# Side-chain replacements in a minibinder against holo-[acyl-carrier-protein] synthase

The target was holo-[acyl-carrier-protein] synthase from Planctomycetia, an enzyme that attaches a phosphopantetheine arm to acyl carrier protein. The site lay mainly on its β-strands, which offered hydrophobic side chains, threonine hydroxyls and exposed backbone.

Target sequence: MEIIGMGSEIIECLRIRRMIERHGEFFLLRVYTMDEIEDCQQRRQSTELFAARWAAKEAVYRSIGTPWRRGLAWTDVEIRYSSEGEPHVQLRGMAKELSERRGVQTIRLTTAFCRAYATATSLALGGGAKPSIPPSETD

The binder had 68 residues and met the site chiefly through helices 1 and 2.

Starting sequence: SDADKALNPSARLIGAVLRSEPNEELIAEGIRALIKLGPRNEEARRTLRSIQGRDPSLDAEIRAVLAQ

Every structure and binding effect described here was predicted by computation, not measured. Each step modified the reference, meaning the best design so far, beginning with the starting sequence.

## Step 1: E29L

Leucine replaced Glu29 in binder helix 2, which only grazed the target's Met6. The predicted binding outlook for E29L was strongly negative.

Leu29 grazed the same methionine, so the contacts did not explain the loss.

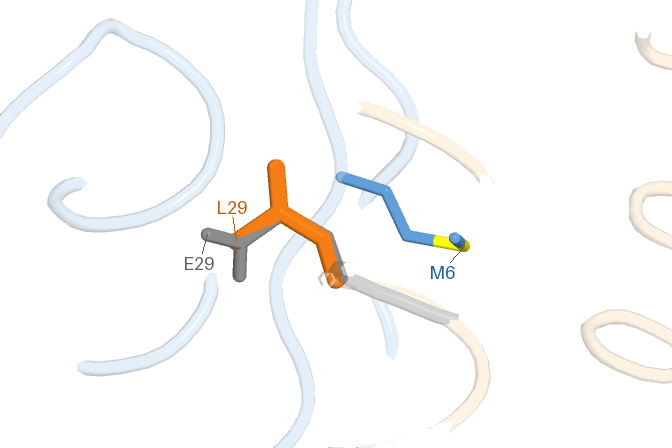
E29L beside target Met6, with the old side chain gray, the new one orange and target residues blue, as in all close-ups. The close-ups each come from a single predicted structure, whose polar contacts are dashed; the text goes by what most predictions agree on, which may be fewer bonds.

## Step 2: L26S

Leu26, in binder helix 2, rested against the target's Ile3 and Gly5 and was changed to serine. The L26S form was predicted to grip the target less tightly.

Ser26 only skimmed the target from Ile3 to Met6, although the binder's Asn23 gained a hydrogen bond to the backbone of target Ile3. A small polar side chain probably left this nonpolar patch poorly covered.

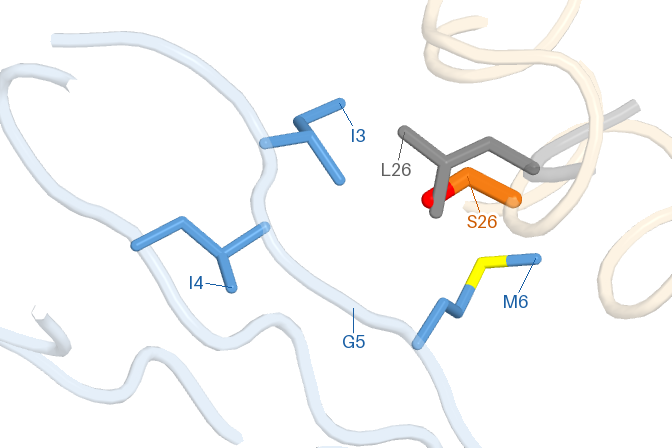
L26S with target Ile3, Ile4, Gly5 and Met6.

## Step 3: A6T

Threonine replaced Ala6 of binder helix 1, which lay against the target's Phe113 and Cys114. The takeaway for A6T was that computed binding held about steady, and the reference kept alanine.

Thr6 retained both contacts and also reached target Ala112. There seemed to be room for a slightly larger residue, but little reward.

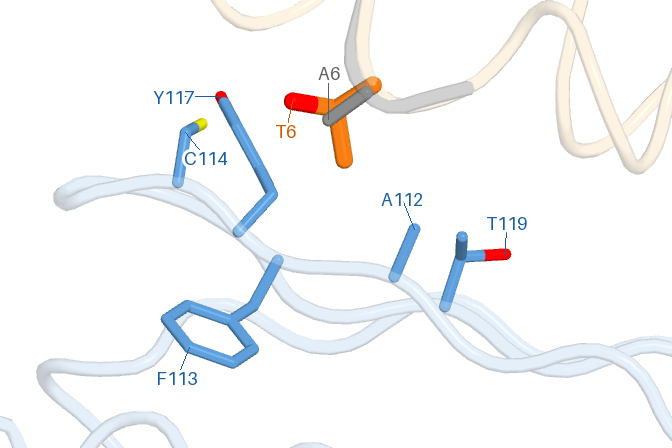
A6T with target Ala112, Phe113, Cys114, Tyr117 and Thr119.

## Step 4: K36R

Arginine replaced Lys36 in binder helix 2. The lysine had hydrogen-bonded to the backbone of target Ser8 and formed a salt bridge with target Glu9, close to the target's positive Arg62. The modelled consequence of K36R was worse binding.

Arg36 kept the backbone bond but lost the salt bridge and lay against target Arg62. Although the charge was conserved, an attraction was probably lost while a repulsion remained.

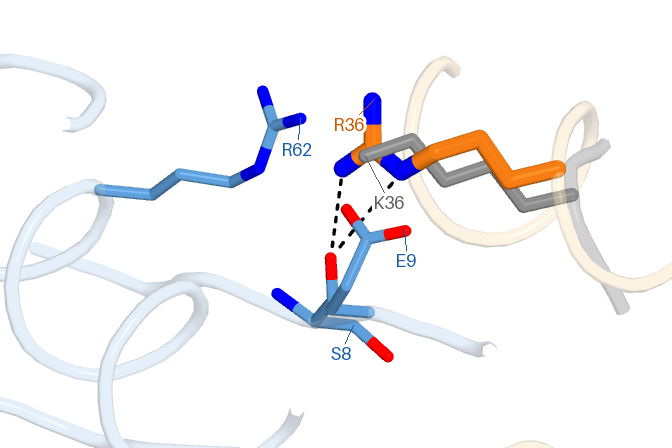
K36R with target Ser8, Glu9 and Arg62.

## Step 5: S10L

Ser10 of binder helix 1, hydrogen-bonded to the target's Thr121, became leucine. Relative to the reference, predicted binding moved sharply downward.

Leu10 pressed against target Thr119 and Thr121 without that bond. The binder's Asp2 and Ala6 gained contacts, while its Leu7, Leu13 and Ile14 lost some, suggesting that the added bulk changed how the helix sat.

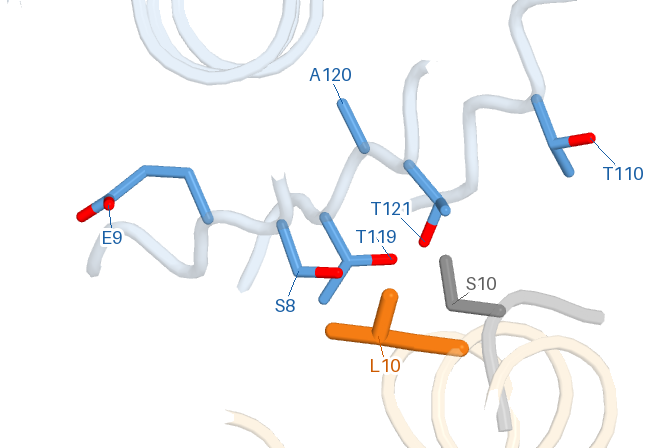
S10L with target residues including Thr110, Thr119, Ala120 and Thr121.

## Step 6: L13Q

Glutamine replaced Leu13 of binder helix 1, which leaned on the target's Thr121 and Leu123. With L13Q present, the binder's hold was expected to loosen greatly.

Gln13 kept both neighbours and hydrogen-bonded to target Thr110. Elsewhere in the binder, Ser10 and Leu37 gained contacts, while Ile14 left target Thr121. The new interactions probably could not repay the cost of stripping water from an amide beside a hydrophobic residue.

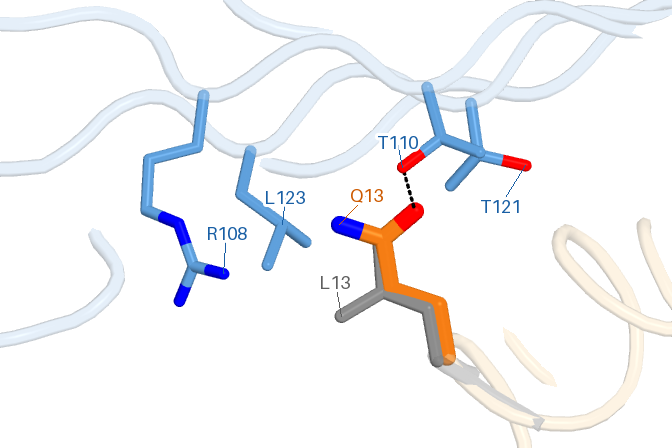
L13Q with target Arg108, Thr110, Thr121 and Leu123.

## Step 7: L26I

The binder's Leu26, lying over target Ile3 and Gly5, became its isomer isoleucine. The predicted outlook for binding was positive, and the L26I design became the reference.

Ile26 touched the same residues, so no new partner explained the gain. Isoleucine branches nearer the backbone, and that shape may have fitted the patch better while keeping it covered.

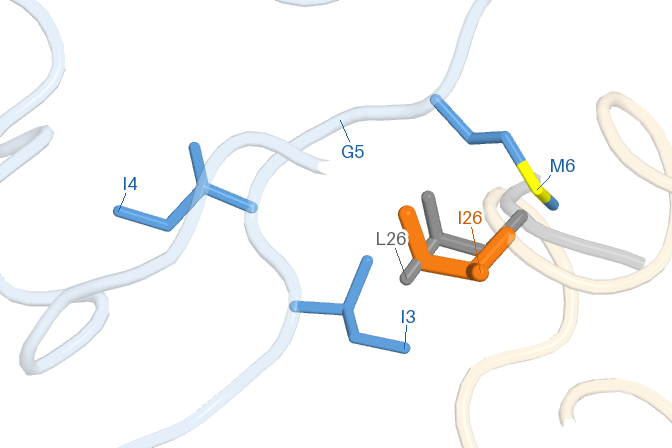
L26I with target Ile3, Ile4, Gly5 and Met6.

## Step 8: K36R

With Ile26 in place, arginine again replaced the binder's Lys36, which engaged the target's Ser8 backbone and Glu9 near Arg62. This form was predicted to grip less tightly than the reference.

Arg36 kept the backbone bond and the nearby like charge, but lacked the salt bridge. That loss apparently outweighed a new contact between binder Leu37 and target Ile10.

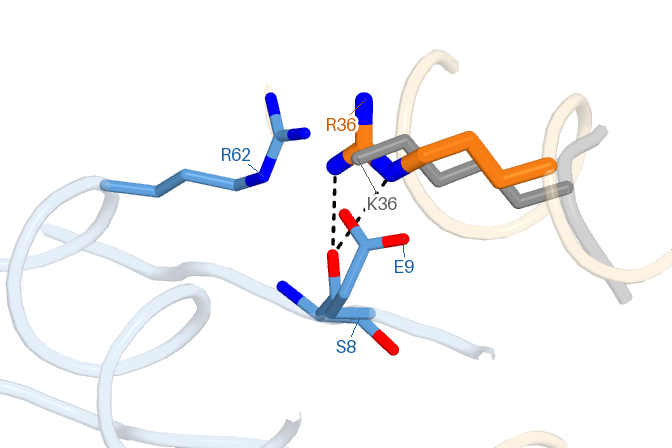
K36R beside target Ser8, Glu9 and Arg62.

## Step 9: K36W

The same binder lysine, partner to target Ser8 and Glu9, became tryptophan. The takeaway was that modelled binding deteriorated severely.

Trp36 settled on target Ile10 and made neither polar interaction. The binder's Arg40 also lost its hydrogen bond and packing with target Tyr117, although binder Pro9 and Leu13 gained contacts. Removing the charge near target Arg62 seemed to be worth much less than the polar links surrendered.

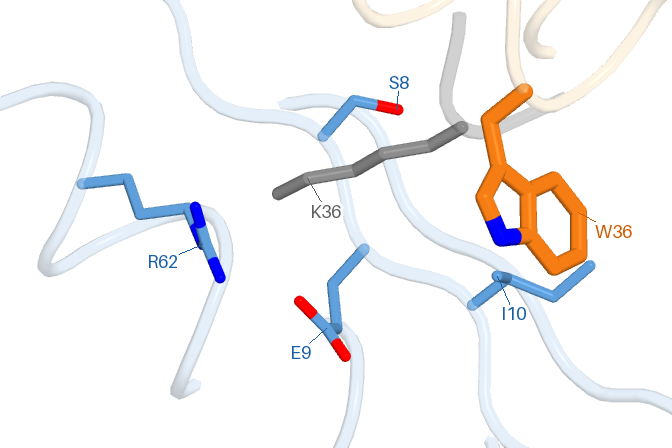
K36W with target Ser8, Glu9, Ile10 and Arg62.

## Step 10: A3W

Tryptophan replaced Ala3, which sat near the start of binder helix 1 against the target's Tyr117. The computed consequence was weaker binding.

Trp3 spread across target Phe113, Cys114, Tyr117, Ala118 and Thr119, while the binder's Ala6 lost touch with that phenylalanine. The large ring may have disturbed a close fit despite reaching more residues.

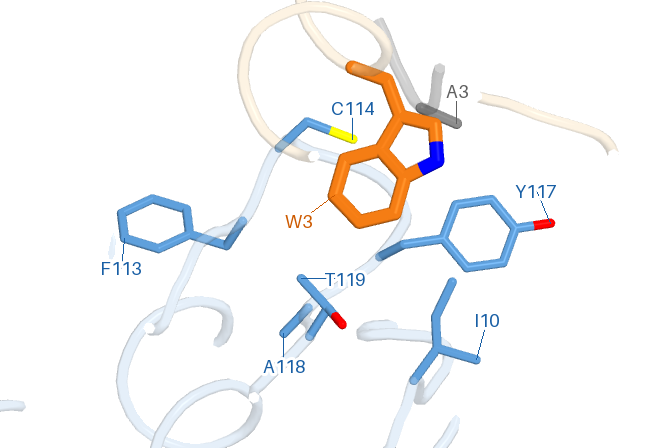
A3W with target residues including Phe113, Cys114, Tyr117 and Thr119.

## Step 11: I14P

Ile14 in binder helix 1, in contact with the target's Thr121, became proline. Predicted binding moved far below that of the reference.

The variant could not be placed reliably on the target. Proline lacks the backbone NH needed for helical hydrogen bonding, so it probably distorted the helix that supplied most of the interface.

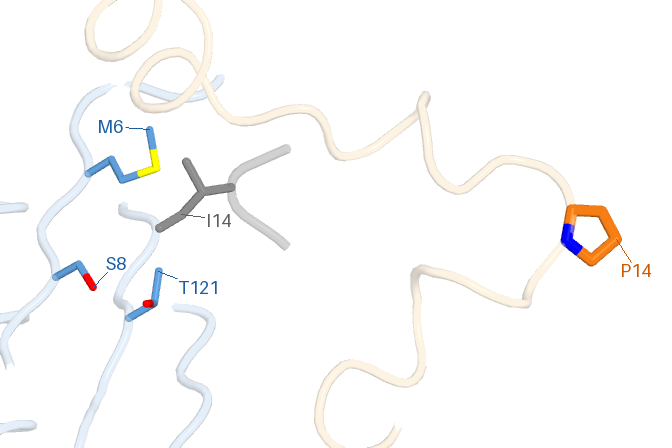
I14P laid onto the earlier design's pose, with target Met6, Ser8 and Thr121.

## Step 12: I26W

Tryptophan replaced the binder's Ile26, which covered target Ile3 and Gly5. With I26W in place, the hold was expected to loosen drastically.

No dependable binding arrangement emerged. Together with the serine result, this suggested that the patch suited a medium-sized hydrophobic residue and had no room for an indole ring.

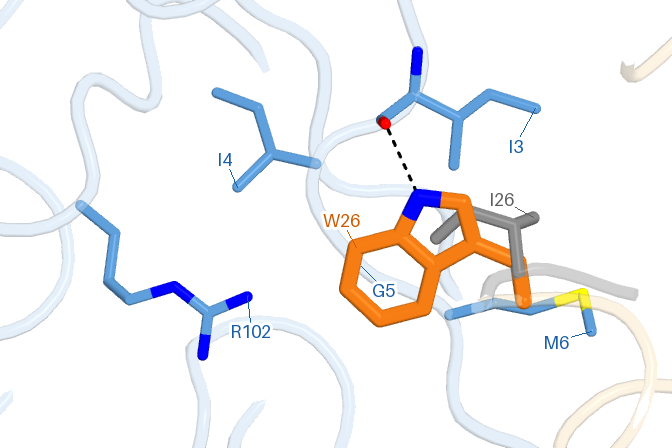
I26W with target Ile3, Ile4, Gly5, Met6 and Arg102.

## Step 13: A11V/K36R

Valine replaced Ala11 of binder helix 1, which had no lasting target contact, and arginine replaced binder Lys36, the partner of target Ser8 and Glu9. The predicted binding outlook was positive, and both replacements joined L26I in the reference.

Val11 also made no consistent contact, and Arg36 again kept the backbone bond without the salt bridge. However, binder Ala6 gained packing with target Tyr117 and a backbone hydrogen bond to target Thr119, while binder Pro9 met target Ala112.

K36R alone had fared worse on the same reference in step 8, so valine made the difference, at least alongside arginine. It may have acted within the binder to adjust the seating of helix 1. A11V was never tried alone.

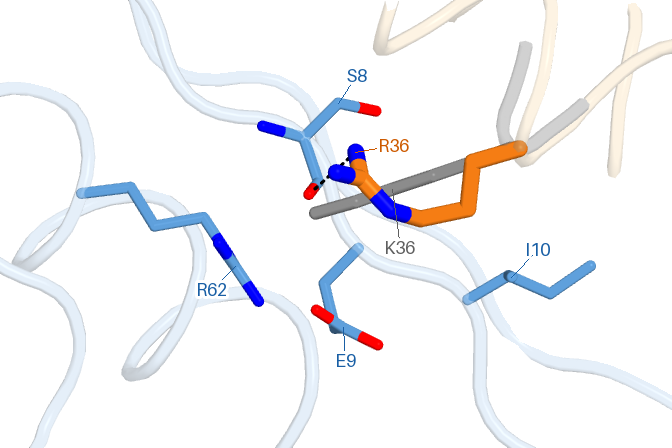
The K36R replacement of this pair, with target Ser8, Glu9, Ile10 and Arg62.

## Step 14: R36Y

The binder's Arg36, bonded to the target's Ser8 backbone near Arg62, became tyrosine. The R36Y form was predicted to grip less tightly.

Tyr36 lay against target Glu9 and Ile10, and its hydrogen bond went to the backbone of that isoleucine instead. As with tryptophan, an aromatic ring seemed a poor substitute for a flexible donor that could reach target Ser8.

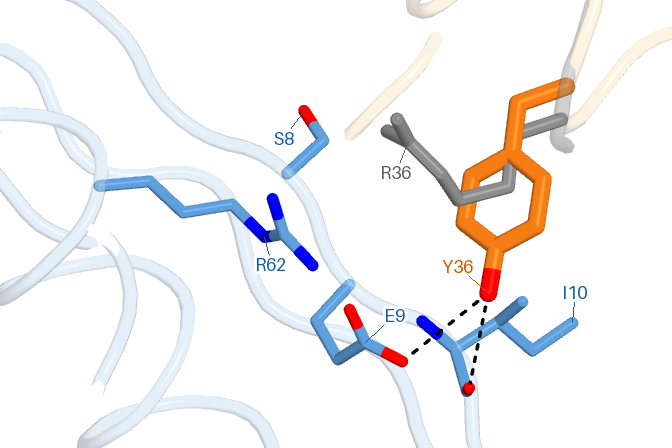
R36Y with target Ser8, Glu9, Ile10 and Arg62.

## Step 15: D2V/L37D

Valine replaced Asp2 of binder helix 1, which touched target Cys114, and aspartate replaced Leu37 of binder helix 2, which touched target Ile10. The takeaway was a steep deterioration in computed binding.

The binder's position on the target became uncertain. A charge facing isoleucine could have been costly, as could losing aspartate from the start of a helix, but this step could not apportion the blame.

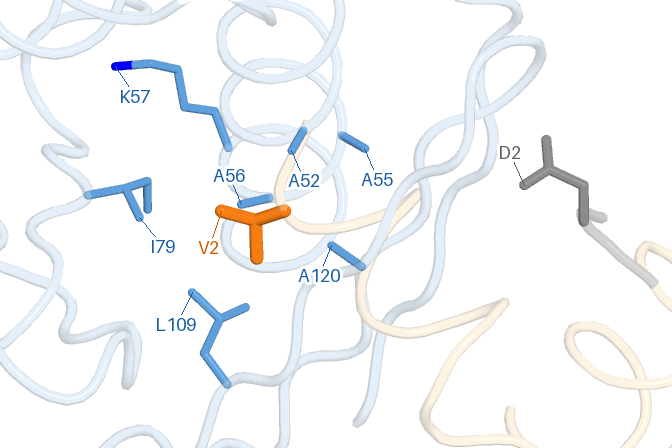
D2V, with the variant laid onto the earlier design's pose, and target residues including Ala52, Ala55, Ala56 and Lys57.

## Step 16: D2I

The binder's Asp2, next to target Cys114, was changed on its own to isoleucine. The predicted consequence was much worse binding.

Ile2 made no lasting contact, and binder Ala6 lost its links to target Phe113, Tyr117 and Thr119. Aspartate often stabilizes the first turn of a helix, so a branched hydrophobic residue may have unsettled this end of the interface.

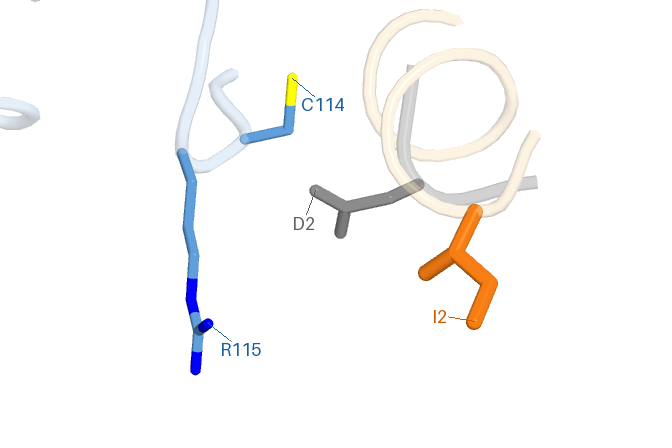
D2I with target Cys114 and Arg115.

## Step 17: A33G

Glycine replaced Ala33 in binder helix 2, which only brushed the target's Ser8. Modelled binding moved upward, and A33G was carried into the reference.

Gly33 still brushed that serine, and binder Glu29 lost a hydrogen bond it had been making to the backbone of target Met6. These contacts did not explain the gain. Glycine usually destabilizes a helix, but removing the methyl group may have eased the fit against the strand.

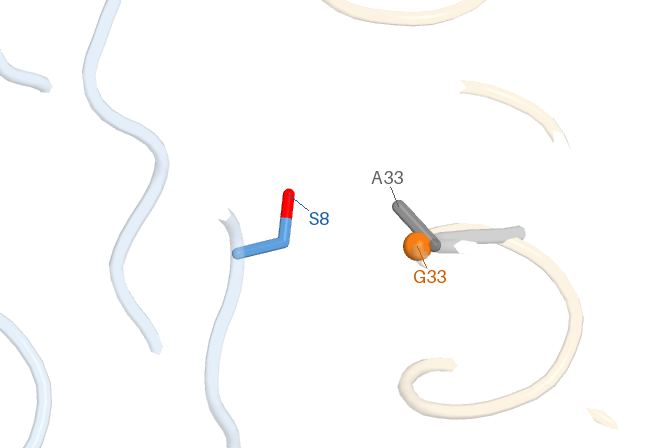
A33G with target Ser8.

## Step 18: S10L

In the updated reference, leucine again replaced the binder's Ser10, still hydrogen-bonded to target Thr121. With S10L present, the hold was expected to loosen greatly.

Leu10 contacted target Thr110, Thr119, Ala120 and Thr121, while the binder's Asp2, Ala3 and Ala6 lost contacts. As in step 5, the likely cause was a missing hydroxyl combined with bulk that displaced other parts of the helix.

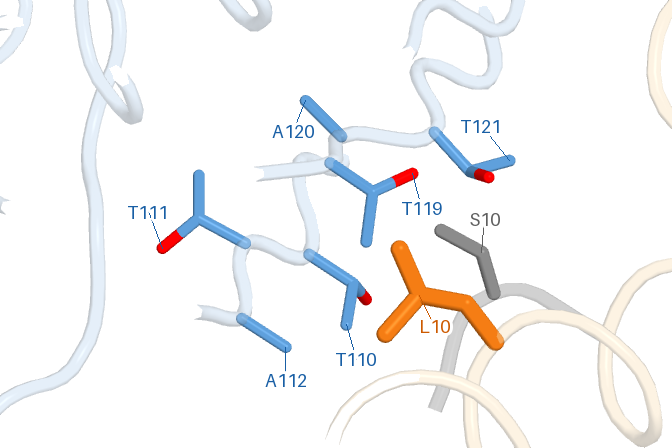
S10L with target residues including Thr110, Thr119, Ala120 and Thr121.

## Step 19: L13Q

Glutamine again replaced the binder's Leu13, which still rested on target Thr121 and Leu123. The predicted binding outlook was strongly negative.

Gln13 kept those contacts and bonded to target Thr110. The binder's Leu7 and Ser10 gained contacts, while its Asp2, Ala3 and Ala6 lost some. These surrounding changes differed from those in step 6, which pointed to polarity at position 13 as the likely common problem.

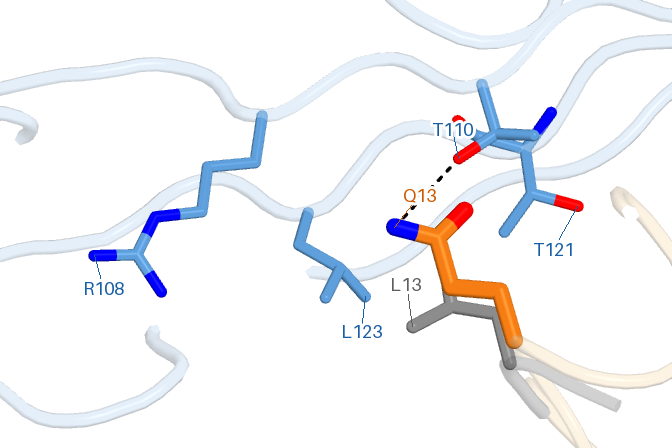
L13Q beside target Arg108, Thr110, Thr121 and Leu123.

## The resulting design

The best design was the reference from step 17, A11V/L26I/A33G/K36R. It was predicted to bind far better than the starting design, and its interface was modelled with confidence.

Final sequence: SDADKALNPSVRLIGAVLRSEPNEEIIAEGIRGLIRLGPRNEEARRTLRSIQGRDPSLDAEIRAVLAQ

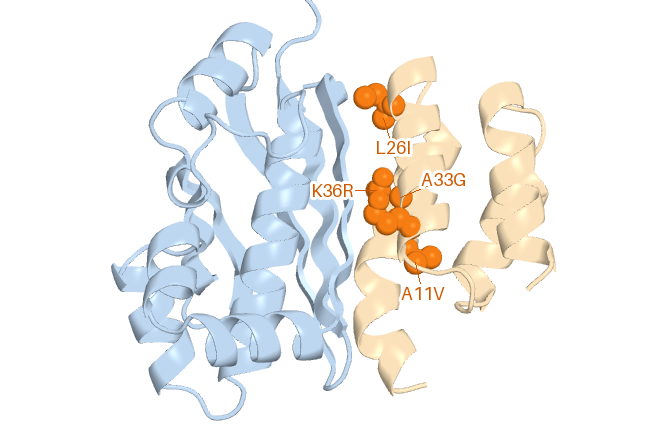
The whole final complex, with the target pale blue, the binder pale orange and side chains that differ from the start as orange spheres.

## What the target wanted from a binder

On binder helix 1, the predictions favored small residues where the fit was close: Ala3 and Ala6 against the target's Phe113, Cys114 and Tyr117 patch, and Ser10 bonded to target Thr121. Threonine was tolerated at position 6. The binder's hydrophobic Leu7, Leu13 and Val17 together covered target Ile10, Leu123, Ile3 and Met6. Aspartate was preferred at binder position 2, and valine at position 11 when paired with Arg36.

On binder helix 2, they favored Ile26 over target Ile3 and Gly5, Gly33 beside target Ser8, and Glu29 rather than leucine, while Leu37 lay on target Ile10 and Thr119. Position 36 suited a long, flexible donor to the target's Ser8 backbone, with lysine ahead of arginine in direct comparisons.

The predictions disfavored bulky residues at binder positions 3 and 10, aromatic rings at 26 and 36, polar residues at 13 and 26, and proline at 14. A side chain that reached more target residues was often a poor bargain when its neighbours lost their contacts.